Scientist: The target is a bacterial DUF6036 domain-containing protein, with this sequence: MRRPVDPAAVTRLLEALGRHARGPGGVYLTGGATALLLGWRGSTNDVDIKLDPEPDGVFEAIAALKNELDVNIELASPDLFIPELSDWRERSTFVGQFGPLRVFHYDLRAQALAKVARGADRDVSDVRAMLARGLVSREELRAAFESMRPRIIRFPRLDEARFADALARVCALEELT
The starting minibinder is: SQAERFIAQAEALLRQTRDPDTAAQIQRLIQDIREYPEDVPYDAEEIEVHLRLFRALVAAEYQ

In silico complex, binder last:
Amino acid sequence: MRRPVDPAAVTRLLEALGRHARGPGGVYLTGGATALLLGWRGSTNDVDIKLDPEPDGVFEAIAALKNELDVNIELASPDLFIPELSDWRERSTFVGQFGPLRVFHYDLRAQALAKVARGADRDVSDVRAMLARGLVSREELRAAFESMRPRIIRFPRLDEARFADALARVCALEELT
Amino acid sequence: SQAERFIAQAEALLRQTRDPDTAAQIQRLIQDIREYPEDVPYDAEEIEVHLRLFRALVAAEYQ
């Protein structure tokens, strides 16, 4: 079992959110927070999350903690940029319980596919790291892409052919090594 | 319209915030709504969630 590189600031943030939450809720980590905790990145300034269900008083807590901990927290998750996968909750990975809050890594397939769709050099590097570490497989990404493919039309910023080509290129880069 | 009402709320917050990170997040929301107003009825719940966060962030700047 591999311990992540210890991002004490993220852990302190989650502990503080748990203390301030006035009710139960779910917190799904994405982007840099996931990369940091799972160990393929060394740092992040933004903690990107999705709330589901939304805890009572959570935004007031986030605002207070941004000042206290000097951490920028954003509501950003893959389902804002690509179609939602119907089984994303089941595929999300439990991190821990922080007071009344259950914390997860958002479905890694969706995180990888959102990065493929965006396609910046950093995003491609992240997906290659996730594939190399066995966190997702090419087969999983292709299956998830095909399941969302009919709904891409609902996202005006996405081009289906461009997205499919980007996924094929990322998968081929791994094969070329 | 619903898009116009969301933009008005976001613009009021944008005028109040002094934090560059908060301003950037609000500006992205406004841009999204302006570019794709036809999606607003389907996105309304998510837009409301972002607005709740922005209100809390701005309020904390004045405390």
């Amino acid at each position: 079992m591999r311990r992540p590189v210890d991002p004490a600031a993220v852990t302190r943030l989650l502990e503080a959110l748990g203390r301030h939450a006035r009710g139960p809720g779910g917190v799904y980590l994405t982007g840099g927070a996931t990369a940091l905790l799972l160990g393929w990145r060394g740092s992040t300034n933004d903690v990107d999350i999705k709330l589901d269900p939304e805890p009572d008083g959570v935004f007031e807590a986030i605002a207070a903690l941004k000042n206290e901990l000097d951490v920028n927290i954003e509501l950003a998750s893959p389902d804002l940029f690509i179609p939602e996968l119907s089984d994303w909750r089941e595929r999300s990975t439990f991190v821990g319980q922080f007071g009344p809050l259950r914390v997860f890594h958002y479905d890694l397939r969706a995180q990888a596919l959102a990065k493929v769709a965006r396609g910046a050099d950093r995003d491609v590097s992240d997906v290659r790291a996730m594939l190399a570490r066995g966190l997702v497989s090419r087969e999983e990404l292709r299956a998830a892409f095909e399941s969302m493919r009919p709904r891409i039309i609902r996202f005006p910023r996405l081009d289906e052919a461009r997205f499919a080509d980007a996924l094929a290129r990322v998968c081929a880069l791994e094969e070329l090594t | 319209s619903q898009a116009e009402r969301f933009i008005a709320q976001a613009e009021a917050l944008l005028r109040q915030t002094r934090d560059p990170d908060t301003a950037a997040q609000i500006q992205r929301l406004i841009q999204d709504i302006r570019e794709y107003p036809e999606d607003v009825p389907y996105d309304a719940e998510e837009i409301e969630v972002h607005l709740r966060l922005f209100r809390a962030l701005v309020a904390a700047e004045y405390q």

Colleague: All structures and binding effects here are computed, not measured.

Scientist: What happens with p.Asp32Glu + p.Leu57Val? The binder's Asp32 forms a salt bridge with the target's Arg157, and its Leu57 rests against the target's Ala63.

Colleague: That design is expected to be a weaker binder than the parent, meaning the best design so far. Glu32 only grazes Arg157, while Val57 touches the target's Ala63 and Lys66. The lost salt bridge may be the cost, but the two replacements can't be separated.

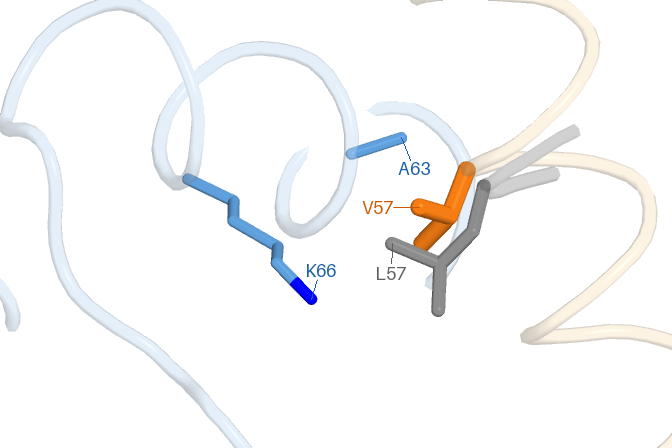
The p.Leu57Val replacement beside target Ala63 and Lys66, with the old side chain gray, the new one orange and the target's residues blue. Only one of the repeated predictions is pictured each time, with dashes for its possible hydrogen bonds; the text goes by what most predictions agree on, which may be fewer bonds.

Scientist: And p.Asp19Ser + p.Asp21Tyr? Asp19, in a binder loop, pairs with the target's Lys66. Asp21, on helix 2, lies against the target's Asn72.

Colleague: Together they are predicted to impair binding severely, and no reliable bound structure emerges. Serine can't make the salt bridge, and tyrosine is much bulkier than aspartate. Either could matter, as could removing negative charge near a lysine.

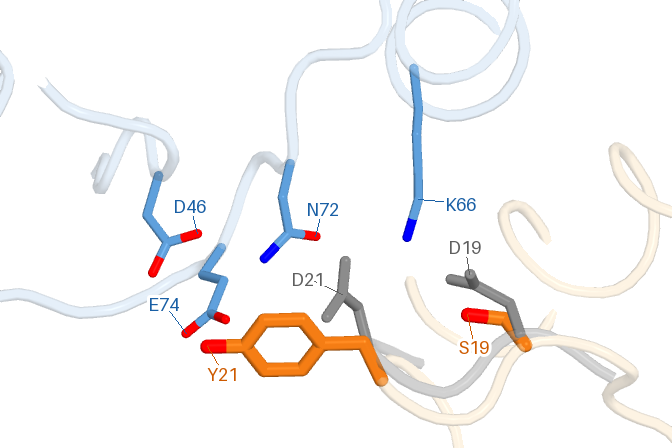
The p.Asp19Ser + p.Asp21Tyr design laid onto the parent's pose, with target Asp46, Lys66, Asn72 and Glu74.

Scientist: Further along helix 2, Gln25 sits against Glu74 on a target strand. How does p.Gln25Phe fare?

Colleague: It is expected to be a much weaker binder, with no dependable placement on the target. A rigid, nonpolar ring probably suits the neighborhood of a carboxylate less well than a flexible amide that can hydrogen-bond.

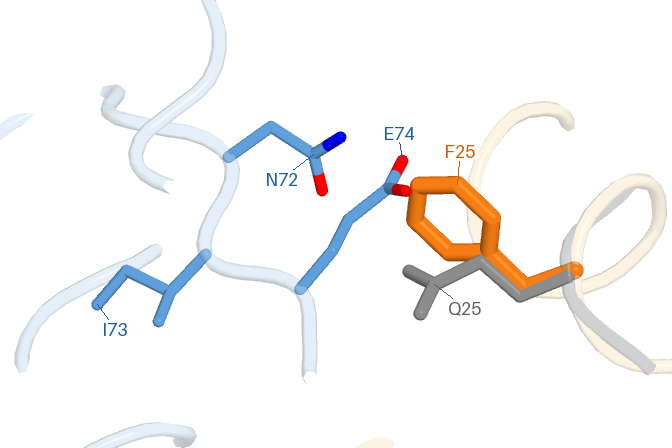
The p.Gln25Phe design laid onto the parent's pose, with target Asn72, Ile73 and Glu74.

Scientist: Late in the binder's helix 3, Ala60 meets Ala63 on a target helix. What about p.Ala60Leu?

Colleague: The replacement is predicted to impair binding greatly, and the binder's position becomes uncertain. Facing alanines let helices approach closely, so leucine may simply not fit.

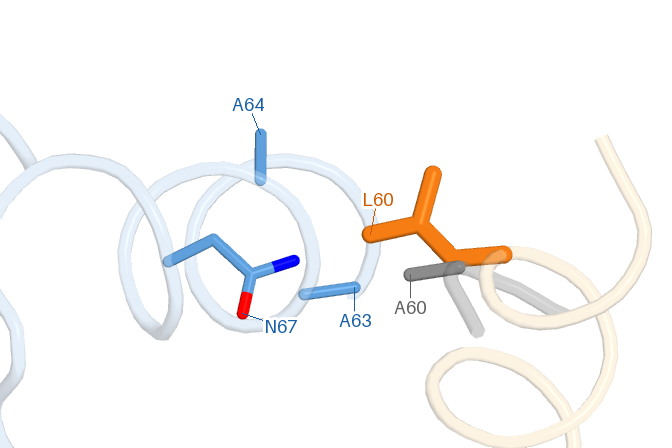
The p.Ala60Leu replacement, with target Ala63, Ala64 and Asn67.

Scientist: Arg52, also on helix 3, makes a salt bridge with the target's Glu54 and leans on its Phe59. What does p.Arg52Ser do?

Colleague: This is expected to be a far weaker binder, and it has no convincing docked arrangement. Arginine offers both a positive tip and a long chain to lay against a ring. Serine offers neither, which likely explains the result.

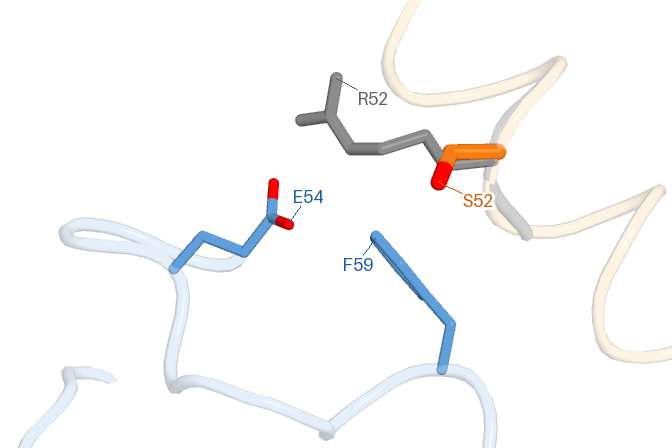
The p.Arg52Ser design laid onto the parent's pose, with target Glu54 and Phe59.

Scientist: Back at the binder's Asp21, which touches target Asn72, what does p.Asp21Asn do by itself?

Colleague: It is predicted to impair binding sharply, leaving the complex ill defined. Asparagine keeps the shape but drops the charge, and the tyrosine tried here is also uncharged. That suggests the carboxylate matters, although the contact with Asn72 doesn't explain why.

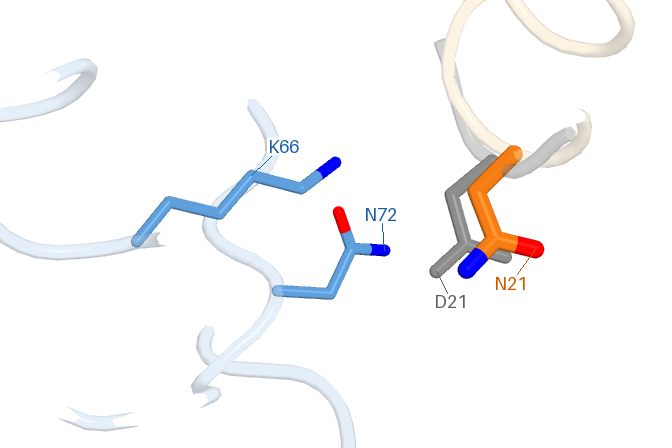
The p.Asp21Asn design laid onto the parent's pose, with target Lys66 and Asn72.

Scientist: Take p.Asp32Glu + p.Arg52Glu. In the parent, Asp32 pairs with target Arg157, and Arg52 engages target Glu54 and Phe59.

Colleague: A much weaker binder is expected. Glu32 keeps the salt bridge this time, and Glu52 still touches Phe59, but it puts a negative charge close to Glu54. Repulsion there is the likeliest cause, though this pair doesn't isolate it.

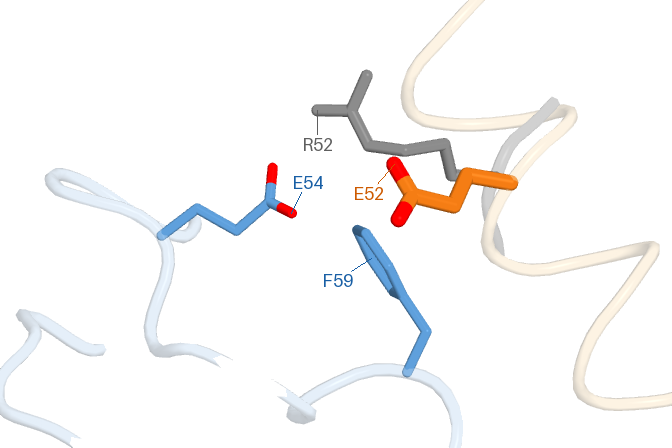
The p.Arg52Glu replacement, with target Glu54 and Phe59.

Scientist: Glu46, on the binder's helix 3, lies against the target's Leu80. How about p.Glu46Met?

Colleague: Binding is predicted to stay about the same, so the parent stands. Met46 touches Leu80 too. Apparently either side chain can supply that contact, and a more hydrophobic one adds little.

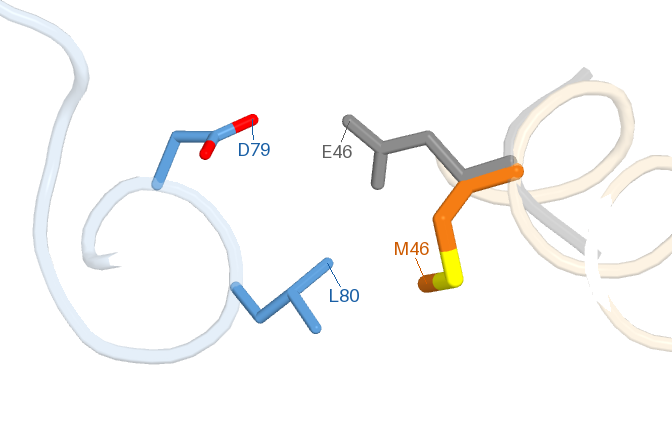
The p.Glu46Met replacement, with target Asp79 and Leu80.

Scientist: What of p.Arg52Met + p.Ala60Tyr? Arg52 contacts the target's Glu54 and Phe59, and Ala60 faces its Ala63.

Colleague: The pair is predicted to impair binding heavily, with no trustworthy structure for the complex. Methionine is long but can't form the salt bridge, and tyrosine is bulkier still than the leucine tried at 60. Both could contribute.

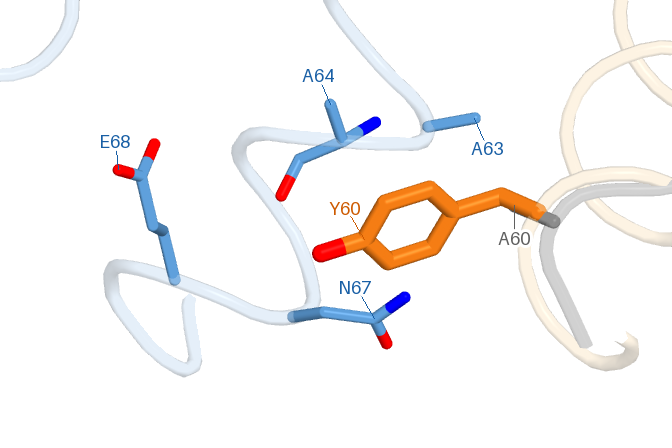
The p.Ala60Tyr replacement laid onto the parent's pose, with target Ala63, Ala64, Asn67 and Glu68.

Scientist: The binder's Leu57 and Ala60 both touch target Ala63. What happens with p.Leu57Met + p.Ala60Leu?

Colleague: This design is expected to be a far weaker binder, and where it would sit is unclear. Leu60 has that effect alone, so all we learn about Met57 is that it doesn't compensate.

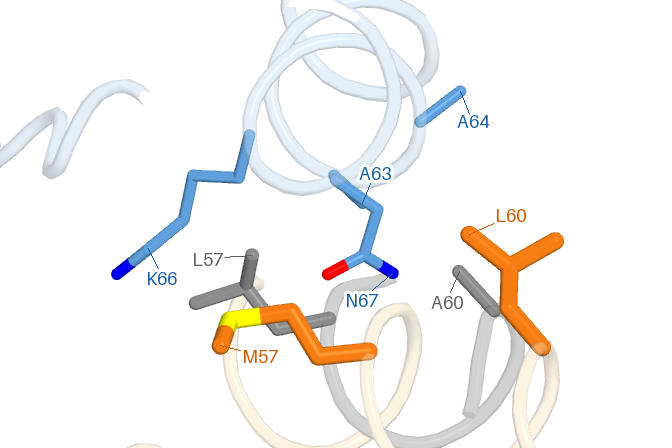
The p.Leu57Met + p.Ala60Leu replacements, with target Ala63, Ala64, Lys66 and Asn67.

Scientist: And p.Arg52Glu alone, at the arginine that reaches the target's Glu54 and Phe59?

Colleague: On its own it is predicted to impair binding severely, and no binding mode is well supported. So the damage doesn't require Glu32. Serine, methionine and glutamate all lack the positive charge, which points to the pairing with Glu54.

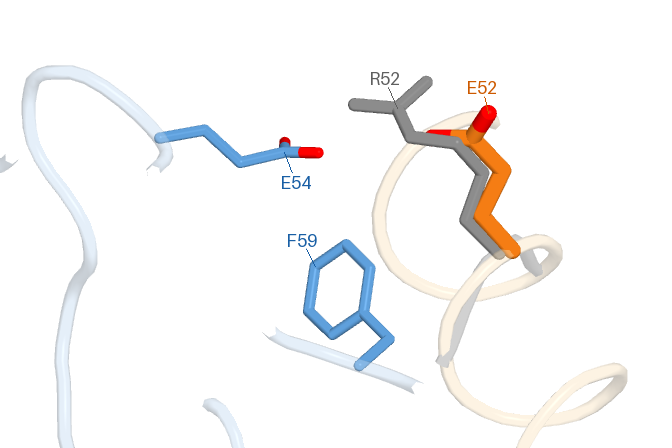
The p.Arg52Glu design laid onto the parent's pose, with target Glu54 and Phe59.

Scientist: Returning to Glu46 and its contact with target Leu80, what does p.Glu46Lys give?

Colleague: It is predicted to improve binding, and this design becomes the parent. Lys46 forms a salt bridge with the target's Asp79. Since neutral methionine makes no real difference, the gain seems to come from adding a positive charge rather than just removing a negative one. Elsewhere, the binder's Glu35 pairs with target Arg157 and its Val40 meets target Arg154 and Phe155, while its Asp39 leaves target Pro156.

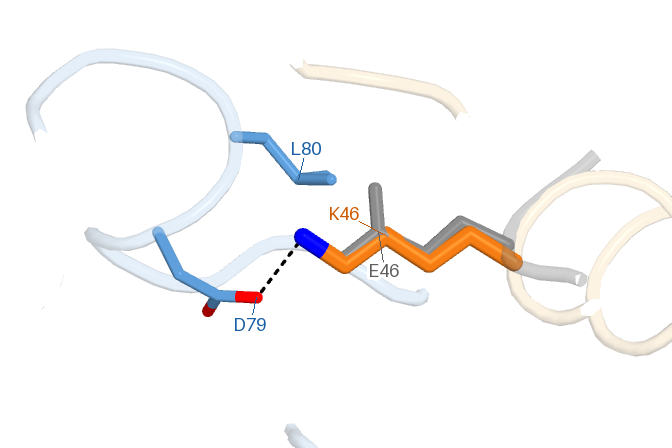
The p.Glu46Lys replacement, with target Asp79 and Leu80.

Scientist: With Lys46 in place, consider p.Asp39Glu + p.Leu53Phe, both on helix 3. Asp39 now has no consistent partner, and Leu53 nestles among the target's Phe59, Ile62 and Leu75.

Colleague: The design is expected to be a stronger binder, and both replacements carry forward. Glu39 reaches target Pro156, and Phe53 occupies the same hydrophobic patch as the leucine. The binder's His50 picks up target Leu80, while the recent Glu35 and Val40 contacts disappear. The ring may fill the patch better, or glutamate's extra reach may help; neither is tested alone.

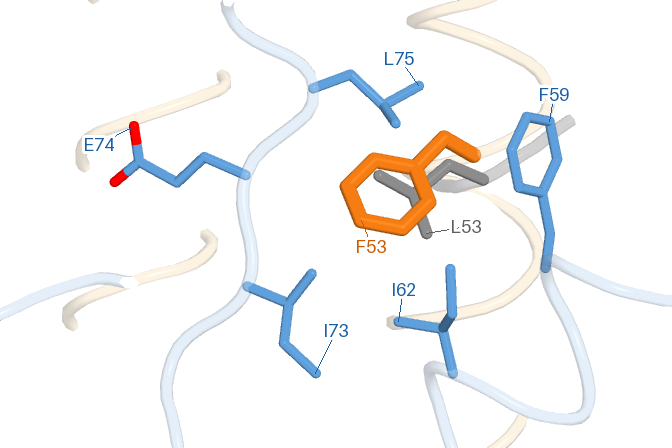
The p.Leu53Phe replacement, with target Phe59, Ile62, Ile73, Glu74 and Leu75.

Scientist: On that parent, how does p.Ala56Val + p.Leu57Gln do? Ala56 touches the target's Phe59, and Leu57 its Ala63.

Colleague: These are predicted to improve binding, giving a new parent. Val56 touches both Phe59 and Glu60 of the target. Gln57 stays against Ala63 and hydrogen-bonds to Lys66 and the backbone of Phe59. The binder's Glu38 gains contact with target Pro156 and its Glu39 pairs with Arg157, while Val49 and Ala60 lose their target contacts. Snugger packing and the amide's hydrogen bonds are both plausible reasons, and the credit can't be divided.

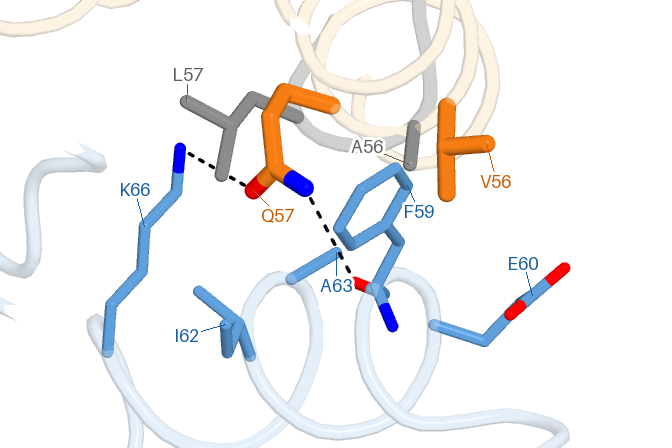
The p.Ala56Val + p.Leu57Gln replacements, with target Phe59, Glu60, Ile62, Ala63 and Lys66.

Scientist: What about p.Glu38Tyr + p.Arg52Tyr? Glu38 now rests on the target's Pro156, and Arg52 still holds its Glu54 and Phe59.

Colleague: Against the parent, a much weaker binder is expected. The binder shifts on the target, Tyr38 finds no lasting contact, and Glu39 loses its salt bridge to Arg157. Tyr52 keeps Phe59 but not Glu54. That fits the idea that position 52 needs its charge, though Tyr38 may share the blame.

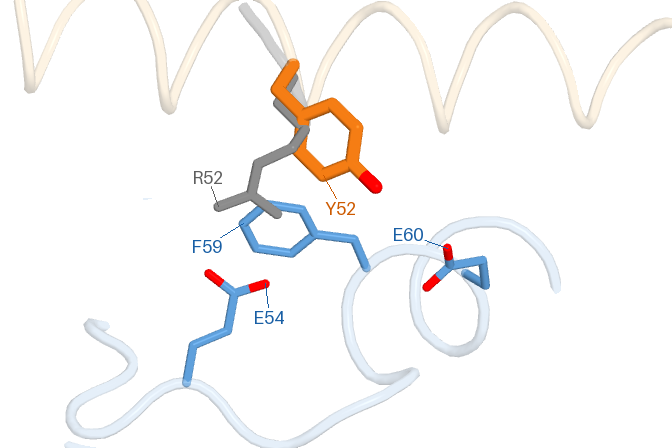
The p.Arg52Tyr replacement, with target Glu54, Phe59 and Glu60.

Scientist: And p.Val56His + p.Gln57Lys? Val56 lies on target Phe59 and Glu60. Gln57 touches Ala63 and hydrogen-bonds to Lys66 and the Phe59 backbone.

Colleague: The combination is predicted to impair binding greatly. His56 keeps the same neighbors, but Lys57 loses the hydrogen bonds and only brushes the target's Ala63, Asn72 and Ile73. The binder's Thr22 also loses its hydrogen bond to Lys66, although Val49 and Ala60 regain their contacts. A positive charge near Lys66 may be unwelcome, but an effect of histidine can't be excluded.

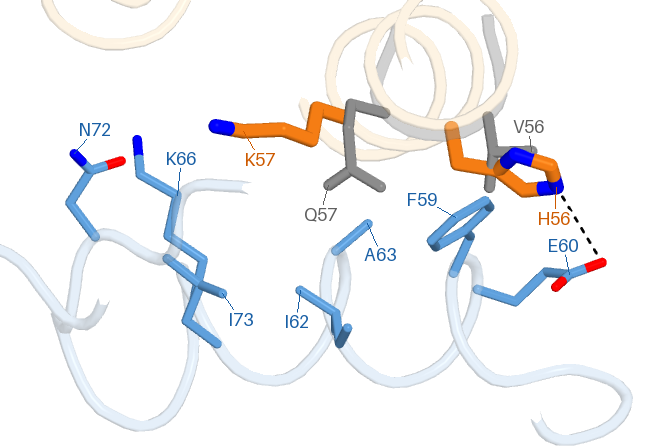
The p.Val56His + p.Gln57Lys replacements, with target Phe59, Glu60, Ile62, Ala63, Lys66, Asn72 and Ile73.

Scientist: Which design comes out best overall?

Colleague: The one carrying p.Asp39Glu + p.Glu46Lys + p.Leu53Phe + p.Ala56Val + p.Leu57Gln. It is expected to be a much stronger binder than the start, and its interface is predicted with confidence. Its sequence is: SQAERFIAQAEALLRQTRDPDTAAQIQRLIQDIREYPEEVPYDAEKIEVHLRFFRVQVAAEYQ

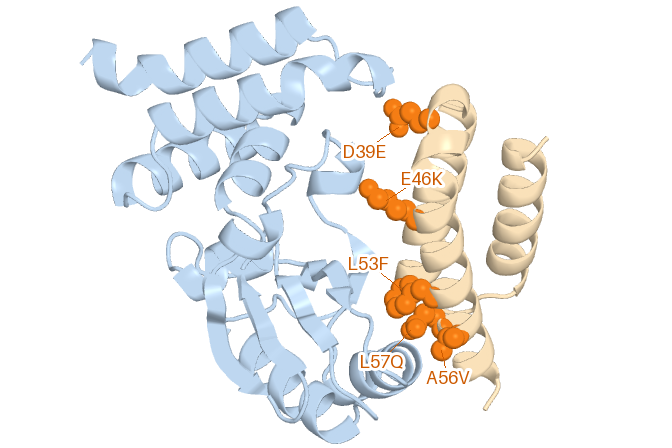
The final complex, with the target pale blue, the binder pale orange and the side chains that differ from the start as orange spheres.

Scientist: So what does this target want from a binder?

Colleague: The predictions favor a hydrophobic center ringed by matched charges. On helix 3, Phe53 covers the target's Phe59, Ile62 and Leu75, with compact Val56 alongside and Gln57 hydrogen-bonding nearby, though these gains come from paired replacements. His50 hydrogen-bonds to the backbone of target Leu75. Positive side chains are favored at 46 and 52, facing the target's Asp79 and Glu54, and Arg28 similarly meets its Glu74.

Acidic residues suit the target's basic spots. In the final model, Asp19 pairs with target Arg2 and Lys66, Asp21 with Arg2, and Asp32 and Glu39 with Arg157. Gln25 supplies a polar group for hydrogen bonding to target Asn72.

The predictions argue against removing the charge at binder position 21 or 52, putting phenylalanine at 25, or placing a bulky side chain at 60. Less certainly, they also disfavor lysine at 57, near the target's own Lys66.